An arginine on a helix of ferrous iron transport protein A from Clostridium marked the binding site, alongside two aromatic residues, an edge strand and several acidic side chains. The binder was an antibody Fv. All structures and binding effects reported here were computed, and none was measured.

Target: MQSLAKVQAGESCEIKWMFGNADVMNFLERYGIKEGSRIRVLGRVLDGLIIGNGKVRLALGDEVAERIQV

Starting design: VH: EVQLQQSGGELAKPGASVKMSCKSSGYDLGKGAMHWAKQAAGAGLEWIGYINASIRLIAYNAAFKGKATLAADKSSSTAYMAAAALTSEDSAVYYCAREDLNGESYWGQGTTLTVSS VL: DVLMTQAPLTLPVSLGDQASISCRSSQALVDKKGNILLEWYLQKPGQSPALLIYKASNRFSGVPDRFSGSGSGTDFTLKISRVEAEDLGVYYCFQDHEGPFTFGGGTKLEIK

This is the structural model for those sequences.
């Protein structure tokens, strides 16, 4: 199990668990980003990364991504 | 009372880029949290994406991949949407909409983009 | 994507009539808390969309009580008990349950 923030671009993974601010977690869930979700890291940006599930793309800061375990 | 003031209409040539703004006044939501939607002439509404700069989160509809870029300036409570590589299919009214703490939404007046042929 | 299908596409009415607009989603819109994440908007001619109903049945502030929303599962209805001239325009349903968020195709309410 590793932090999402360390996953290489191009790789797909399953979210095992998440923690953090409830508003952030609720927002992510509305976009299908929750425990059990399959996502792909699409690229990296300064201090963050871009993930997607084929329908939606999310740009996450490293501090959010660090709280997501895959 | 949230008020959203969008930038003025744009006329652009094919292949160009434009950047439009949406300034919020009021205190229901955090700085720069904004949804964006597109409405082509005579057509329905299409959700483009969402930006919340306070929590560093941007979400895009994959249908706008490579087309739209969202940004925000927290200090001025202004959100931005840029559209690149314009074609006539990008001609539309673009709306910003702000979600309050109860999940209710408020819409700006729209920015009309016309891409010449 | 969640497909949102409205019916009818055009609804001609006389002032004072009851109007009923249907919206069907391709999947349920209920979150874990039991909220139905469906909204109704009215876009009057020349104006931006305005929120009427959120969470399927709650009227937004200032919306007259002649507007009511109902439904569950995948079938939702907006009713107007007595249509007034200010109610004319295009009605959209909208889901924010699963991204990408999607609108219905619209229902134009017009005088016959």
């Amino acid at each position: 199990m590793q932090s999402l923030a360390k996953v290489q671009a191009g790789e797909s993974c399953e979210i095992k668990w998440m923690f953090g601010n409830a508003d952030v977690m609720n927002f992510l869930e509305r976009y299908g980003i929750k425990e059990g979700s399959r996502i792909r890291v699409l690229g990296r940006v300064l201090d963050g990364l871009i993930i997607g599930n084929g329908k939606v793309r999310l740009a996450l800061g490293d501090e959010v991504a660090e709280r997501i375990q895959v | 009372e949230v008020q959203l003031q969008q930038s003025g209409g744009e006329l652009a040539k094919p292949g160009a880029s434009v950047k439009m703004s949406c300034k919020s006044s009021g205190y229901d939501l955090g700085k720069g949290a904004m949804h964006w939607a597109k409405q082509a002439a005579g057509a329905g509404l299409e959700w483009i994406g969402y930006i919340n700069a306070s929590i560093r989160l941007i979400a895009y509809n994959a249908a706008f991949k490579g087309k739209a870029t969202l940004a925000a300036d927290k200090s001025s409570s202004t959100a931005y949407m840029a559209a690149a590589a314009l074609t006539s299919e990008d001609s539309a009214v673009y709306y910003c909409a702000r979600e309050d703490l109860n999940g209710e939404s408020y819409w700006g007046q729209g920015t009309t983009l016309t891409v010449s042929s | 994507d969640v497909l949102m299908t409205q019916a009818p596409l055009t609804l001609p009415v006389s002032l004072g009539d009851q109007a009923s607009i249907s919206c069907r989603s391709s999947q349920a819109l209920v979150d874990k808390k039991g909220n139905i994440l469906l909204e109704w908007y009215l876009q009057k001619p020349g104006q931006s969309p305005a929120l009427l109903i959120y969470k399927a049945s709650n009227r937004f502030s200032g919306v007259p009580d002649r507007f009511s929303g109902s439904g569950s599962g995948t079938d939702f209805t907006l009713k107007i008990s007595r249509v007034e001239a200010e109610d004319l325009g295009v009605y959209y349903c909208f889901q924010d349950h699963e991204g990408p968020f999607t609108f219905g195709g619209g229902t134009k309410l017009e005088i016959k």

Numbering is sequential along each chain and follows no antibody scheme. Binder residues are marked heavy or light; unmarked residues are the target's.

In the starting model, heavy CDR-H2 and the adjoining framework paired with the target strand from Lys55 to Gly61, and heavy Arg56 formed salt bridges with Asp47 and Glu63. Heavy Glu99 and light Asp96 paired with the helical arginine, Arg30, while neighbouring side chains covered Phe27 and Tyr31. Each round was compared with its parent, the best design up to that point.

Round 1 set heavy L57I, heavy I58L and light F101Y against the parent, and the predicted advantage went to the parent. Heavy Leu57 had rested on Phe27, heavy Ile58 had made a backbone hydrogen bond with Ala59, and light Phe101 had covered Arg30 and Tyr31. The variant could not be placed reliably, so contacts offered no explanation.

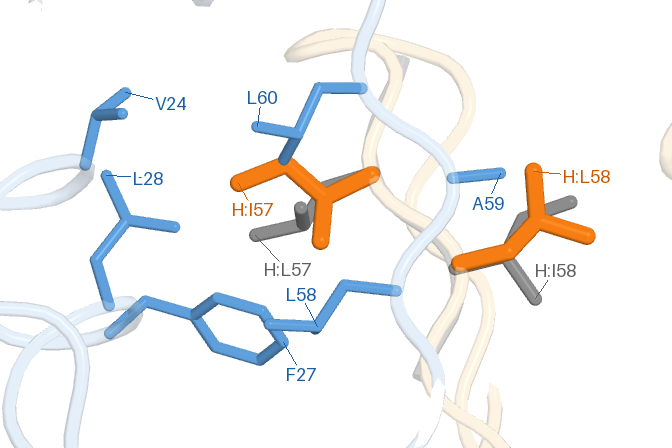
Heavy L57I and I58L near target Phe27, Ala59 and Leu60, with old side chains gray, new ones orange and target residues blue. Only one of the repeated predictions is pictured each time, with dashes for its possible hydrogen bonds; the description keeps to bonds found in a majority of the models.

Given heavy L57V and light F101H, the round 2 variant was expected to surpass the parent by far. In CDR-H2, heavy Val57 kept Phe27 and also reached Leu60 and Val64, suggesting that the shorter side chain seated better in this hydrophobic patch. In CDR-L3, light His101 preserved the ring packing and added a hydrogen bond to Tyr31. Both mutations were carried forward, their contributions unseparated.

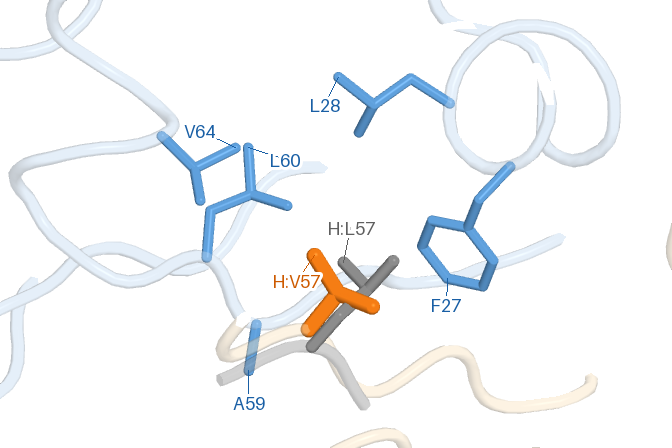
Heavy L57V with target Phe27, Leu60 and Val64.

Round 3 considered heavy H35Y, heavy I58L and light E98S, which together greatly worsened predicted binding. Heavy 35 lost its faint contact with Arg30 and Tyr31, light 98 still only grazed Arg30, and heavy Leu58 stayed paired with Ala59. The cost may have been indirect, since heavy Arg56 lost its hydrogen bond to the Asp47 backbone and heavy Val57 left Val64.

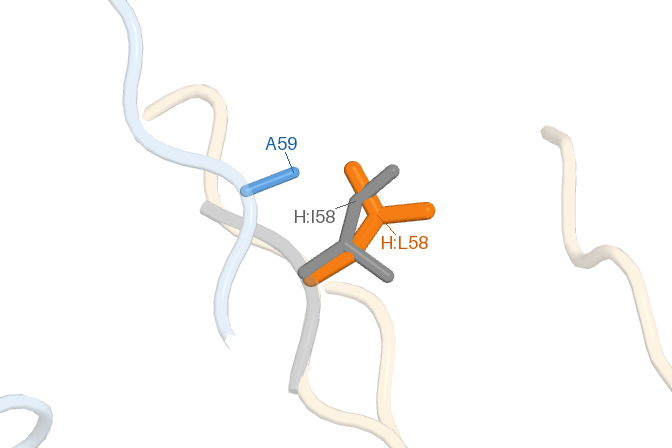
Heavy I58L beside target Ala59.

In round 4, the heavy I55Y and R56K variant was compared with the parent, and its modelled binding was far inferior. Heavy Tyr55 widened this CDR-H2 position's contact from Val24 to include Asp23 and Phe27. Heavy Lys56 retained the Glu63 salt bridge but lost Asp47, plausibly because a single amine cannot span both acids as a guanidinium group can.

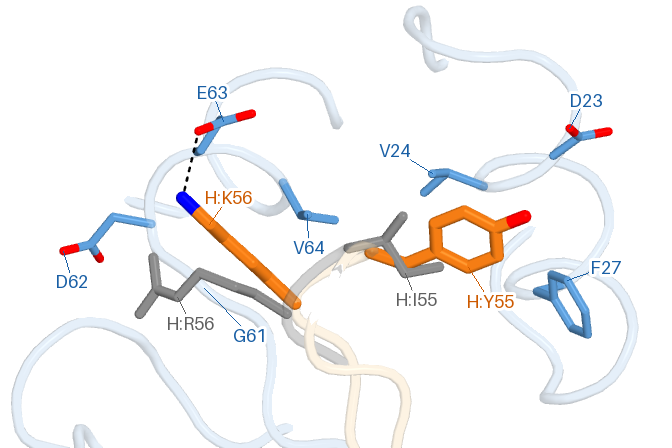
Heavy I55Y and R56K with target Asp23, Val24, Phe27 and Glu63.

Once heavy R56N and light D96E were introduced in round 5, the Fv became a much weaker binder by prediction. Short, neutral heavy Asn56 hydrogen-bonded to Glu63 but gave up the salt bridges, a likely cost at this acidic patch. Light Glu96 still paired with Arg30, although heavy Glu99 and light His101 lost their hold on it.

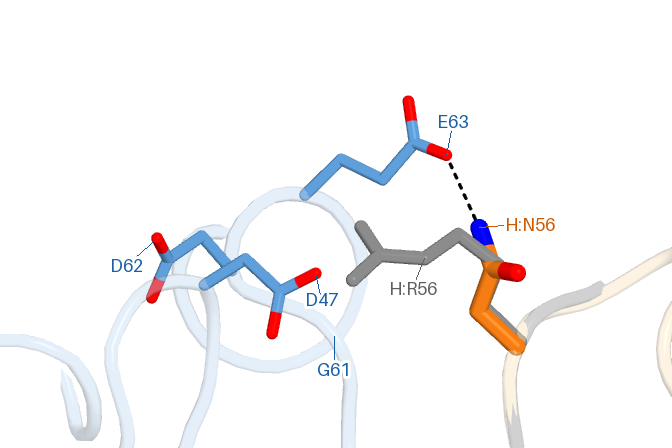
Heavy R56N with target Asp47, Gly61 and Glu63.

Introduced in round 6, heavy Y50W and I58N severely compromised the computed affinity. Heavy Tyr50 in CDR-H2 had touched both Phe27 and Tyr31, whereas tryptophan kept only Phe27. Heavy Asn58 preserved the Ala59 contacts. Heavy Glu99 and light His101 again disengaged from Arg30, perhaps because the larger ring disturbed their surroundings.

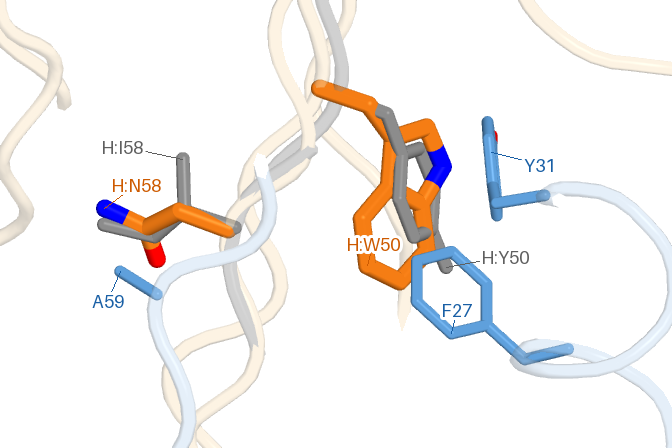
Heavy Y50W and I58N with target Phe27, Tyr31 and Ala59.

Round 7 matched light D96N and G99L, both in CDR-L3, against the parent, and the prediction favored the parent. Light Asn96 lost the Arg30 salt bridge. Light Leu99 traded glycine's backbone hydrogen bond with Arg30 for packing on Tyr31, Gly32, Val56 and Leu58. The binder shifted, possibly to accommodate that side chain. Heavy Ala33, His35 and Tyr50 gained contacts, while heavy Trp47 and Ala59 left Tyr31.

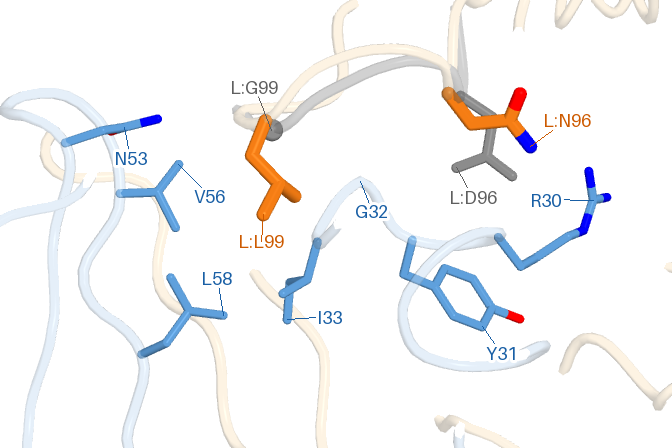
Light D96N and G99L near target Arg30, Tyr31, Val56 and Leu58, with the old binder laid onto the new pose.

With heavy A33G, N52R and I55Y, the round 8 variant was expected to bind better than the parent. Heavy positions 33 and 52 made no lasting target contact before or after. Heavy Tyr55 again spread across Asp23, Val24 and Phe27, and heavy Val57 gained Leu28. Broader coverage of the helix was a plausible cause, which also pointed to heavy R56K as the liability in round 4. All three mutations were kept.

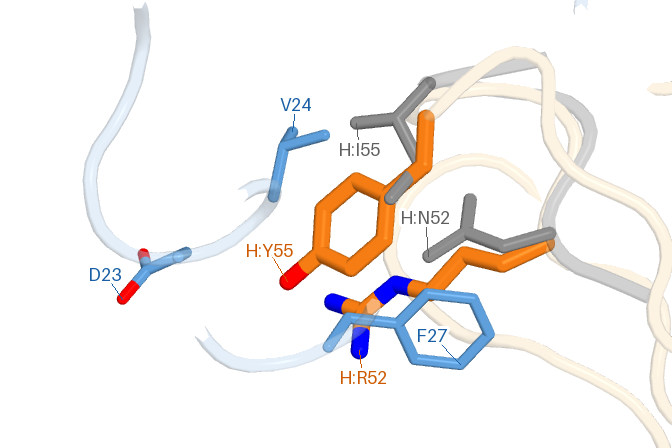
Heavy I55Y and N52R near target Asp23, Val24 and Phe27.

Round 9 examined heavy Y50E and light D96L, which improved predicted binding. Heavy Glu50 stayed against Phe27 and added a salt bridge to Arg30 and a hydrogen bond to Tyr31. Light Leu96 replaced its own salt bridge with packing on Arg30, so the arginine in effect changed acidic partners. Heavy Arg52 now engaged Phe27 and the Asp23 backbone, at the price of lying near the like charge of Arg30, while heavy Tyr55 left Phe27. This variant became the parent.

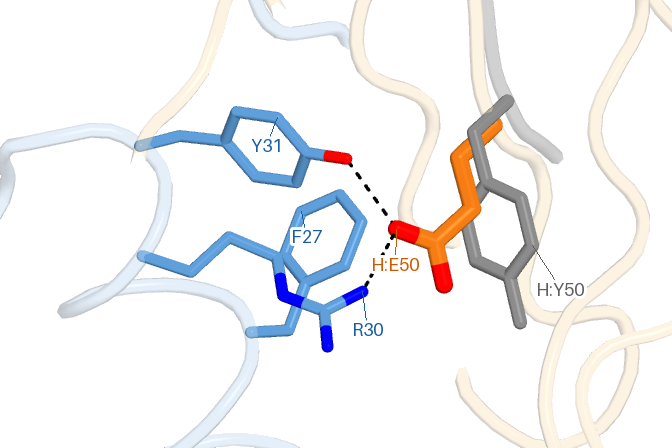
Heavy Y50E with target Phe27, Arg30 and Tyr31.

The round 10 variant carried heavy L101Y, light G99V and light P100A, and its computed binding was far inferior to the parent's. Heavy Tyr101 gave CDR-H3 a new hydrogen bond to Asp23. However, light Val99 exchanged the backbone bond with Arg30 for packing on Tyr31 and Val56, and light Ala100 lost proline's contact with Lys55 and Val56. The glycine and proline may have shaped CDR-L3 to fit this surface.

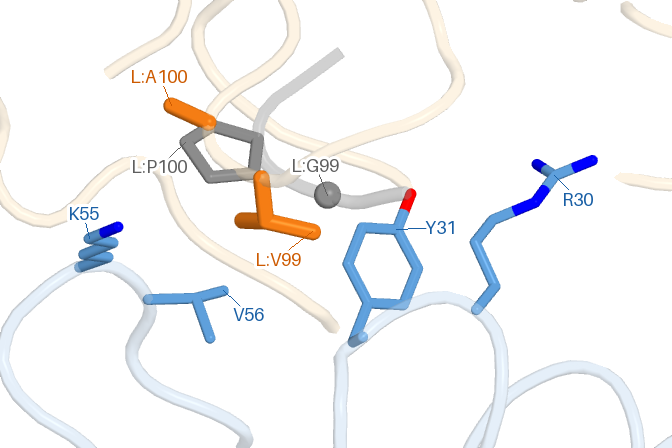
Light G99V and P100A with target Arg30, Tyr31, Lys55 and Val56.

With heavy R52T and R56Q in round 11, the Fv was modelled as a much weaker binder. Heavy Thr52 retained Phe27 but lost the hydrogen bonds to Asp23 and Asn26. Heavy Gln56 kept the backbone bond with Gly61 and touched Val64, but no longer paired with Asp47 or Glu63. These losses apparently outweighed any relief of repulsion near Arg30.

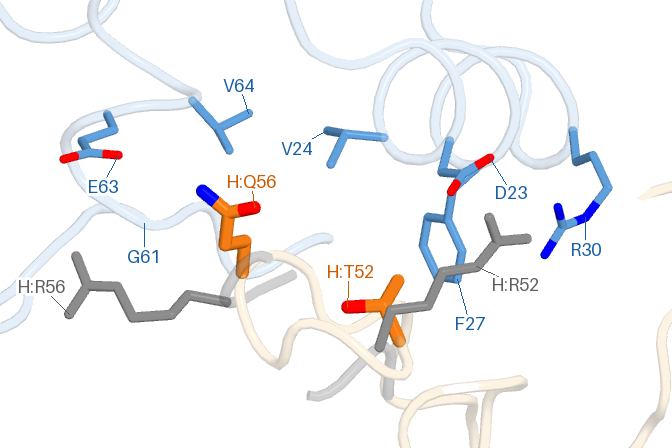
Heavy R52T and R56Q with target Asp23, Phe27, Gly61 and Glu63.

Introduced in round 12, heavy R52W, heavy R56Y and light K32Y sharply reduced the predicted affinity. Heavy Trp52 lay on Asp23 and Phe27 without arginine's hydrogen bonds, and heavy Tyr56 kept only the Gly61 backbone bond. In CDR-L1, light Tyr32 gave up the Glu29 salt bridge. Aromatic rings appeared to be poor substitutes for positive charges facing acidic residues.

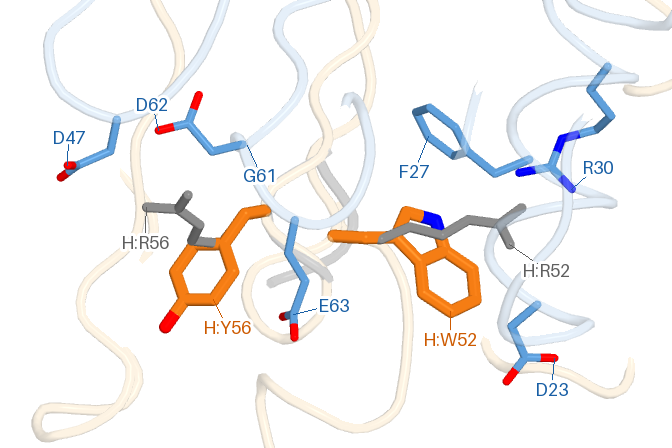
Heavy R52W and R56Y with target Asp23, Phe27, Asp47 and Glu63.

Round 13 set heavy E50T and light G99F against the parent, which held a large predicted advantage. Both original residues had bound Arg30, heavy Glu50 through its charge and light Gly99 through its backbone. No dependable pose emerged, so lost charge pairing and crowding by the ring remained conjectures.

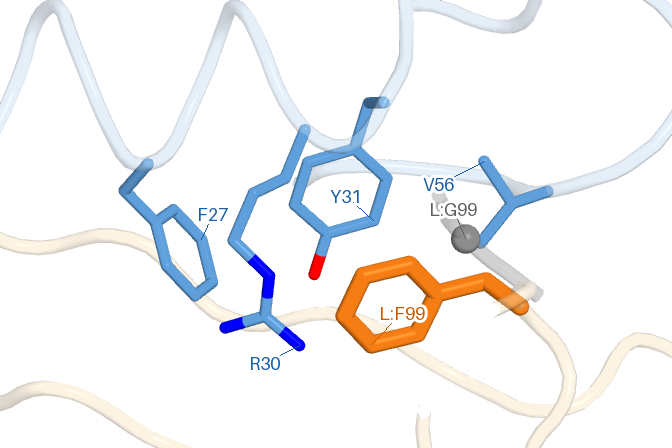
Light G99F near target Arg30, Tyr31 and Val56.

Given heavy I58N and L101K, the round 14 variant was expected to fall short of the parent. Heavy Asn58 kept the Ala59 contacts, and heavy 101 had no stable contact as either residue. Packing on Glu29 by light Lys32 and on Arg30 by light Leu96 lapsed, but the mutated positions did not explain why.

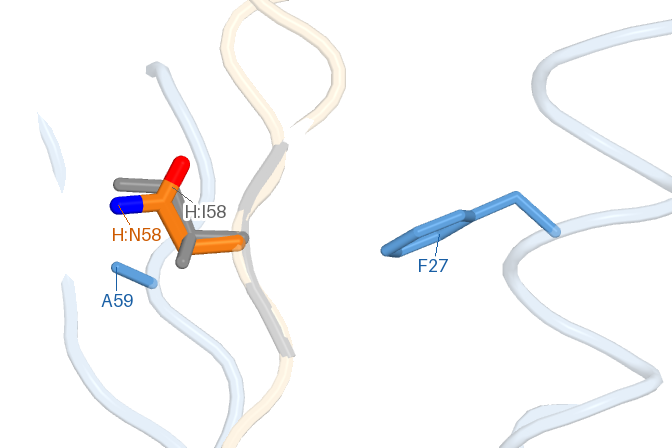
Heavy I58N with target Phe27 and Ala59.

Round 15 considered heavy E50Y and V57L, both reversions to starting residues, which worsened predicted binding. Heavy Tyr50 lay against Phe27 and Tyr31 but lacked the glutamate's salt bridge and hydrogen bond. Heavy Leu57 kept valine's contacts and added Val24, and heavy Arg52 moved off Phe27 into a salt bridge with Asp23. The missing charge beside Arg30 seemed the likelier cause.

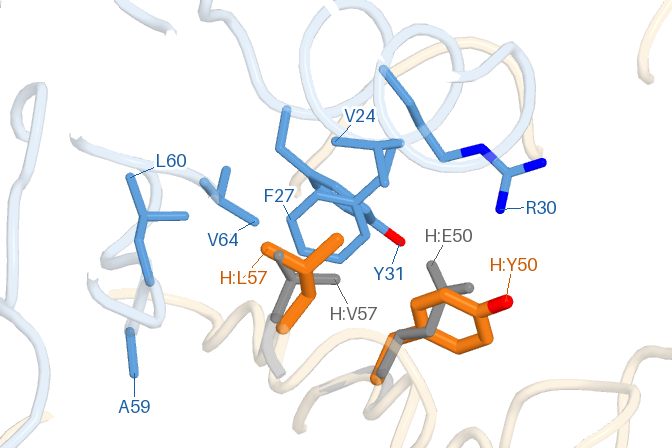
Heavy E50Y and V57L with target Phe27, Arg30, Tyr31 and Leu60.

In round 16, the heavy Y55Q and light P100M variant was compared with the parent, and its modelled binding was inferior. Heavy Gln55 kept Val24 but lost tyrosine's packing on Asn21 and Asp23 and its hydrogen bond to the latter. Light Met100 only brushed Lys55 and Val56. Flexible side chains seemed to cover these surfaces less well than the rings they replaced.

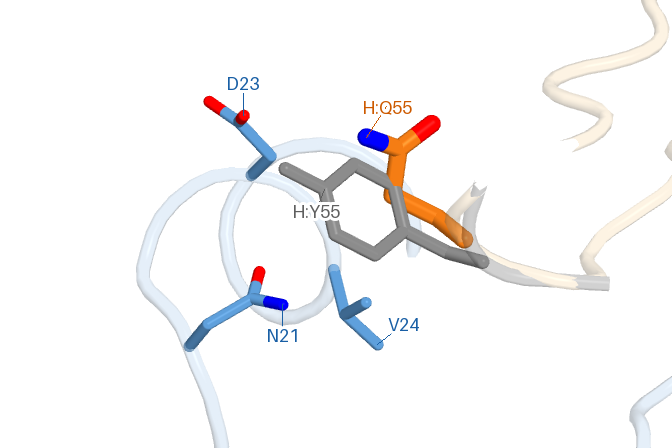
Heavy Y55Q with target Asn21, Asp23 and Val24.

The round 9 design was the best overall, with a confidently modelled interface and far better predicted binding than the start. It carried heavy A33G, Y50E, N52R, I55Y and L57V, and light D96L and F101H.

Final design: VH: EVQLQQSGGELAKPGASVKMSCKSSGYDLGKGGMHWAKQAAGAGLEWIGEIRASYRVIAYNAAFKGKATLAADKSSSTAYMAAAALTSEDSAVYYCAREDLNGESYWGQGTTLTVSS VL: DVLMTQAPLTLPVSLGDQASISCRSSQALVDKKGNILLEWYLQKPGQSPALLIYKASNRFSGVPDRFSGSGSGTDFTLKISRVEAEDLGVYYCFQLHEGPHTFGGGTKLEIK

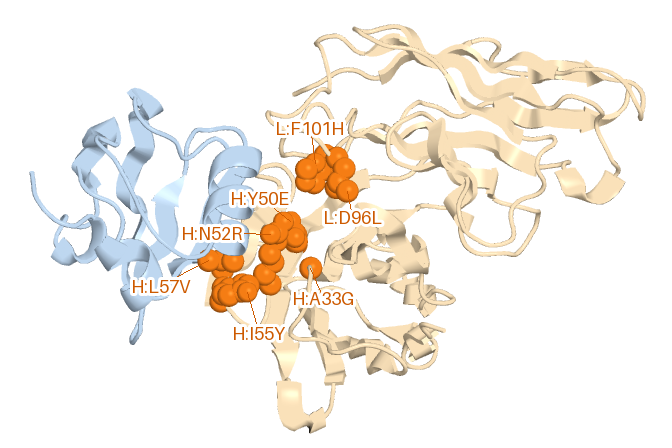
The final complex, with the target pale blue, the binder pale orange and side chains that differ from the start as orange spheres.

Because mutations were always combined, preferences at single positions remained inferences. The predictions favored surrounding Arg30 with acids at heavy 50 and 99, leucine at light 96 and the backbone of light Gly99, with light His101 hydrogen-bonding to Tyr31. They also favored arginine at heavy 56 to span Asp47 and Glu63, and lysine at light 32 opposite Glu29. Along the helix, the preferred residues were tyrosine at heavy 55 over Asn21, Asp23 and Val24, and arginine at heavy 52 to donate hydrogen bonds. A compact hydrophobic residue at heavy 57 suited Phe27, Leu60 and Val64, while heavy Ile58, Tyr60 and Ala62 paired with the target strand through their backbones.

The predictions disfavored every variant that replaced heavy Arg56, even with lysine, added a side chain at light 99, or removed light Pro100. Changes at heavy 58 likewise appeared only in losing variants. Extra packing did not appear to compensate for lost charge pairs or backbone hydrogen bonds.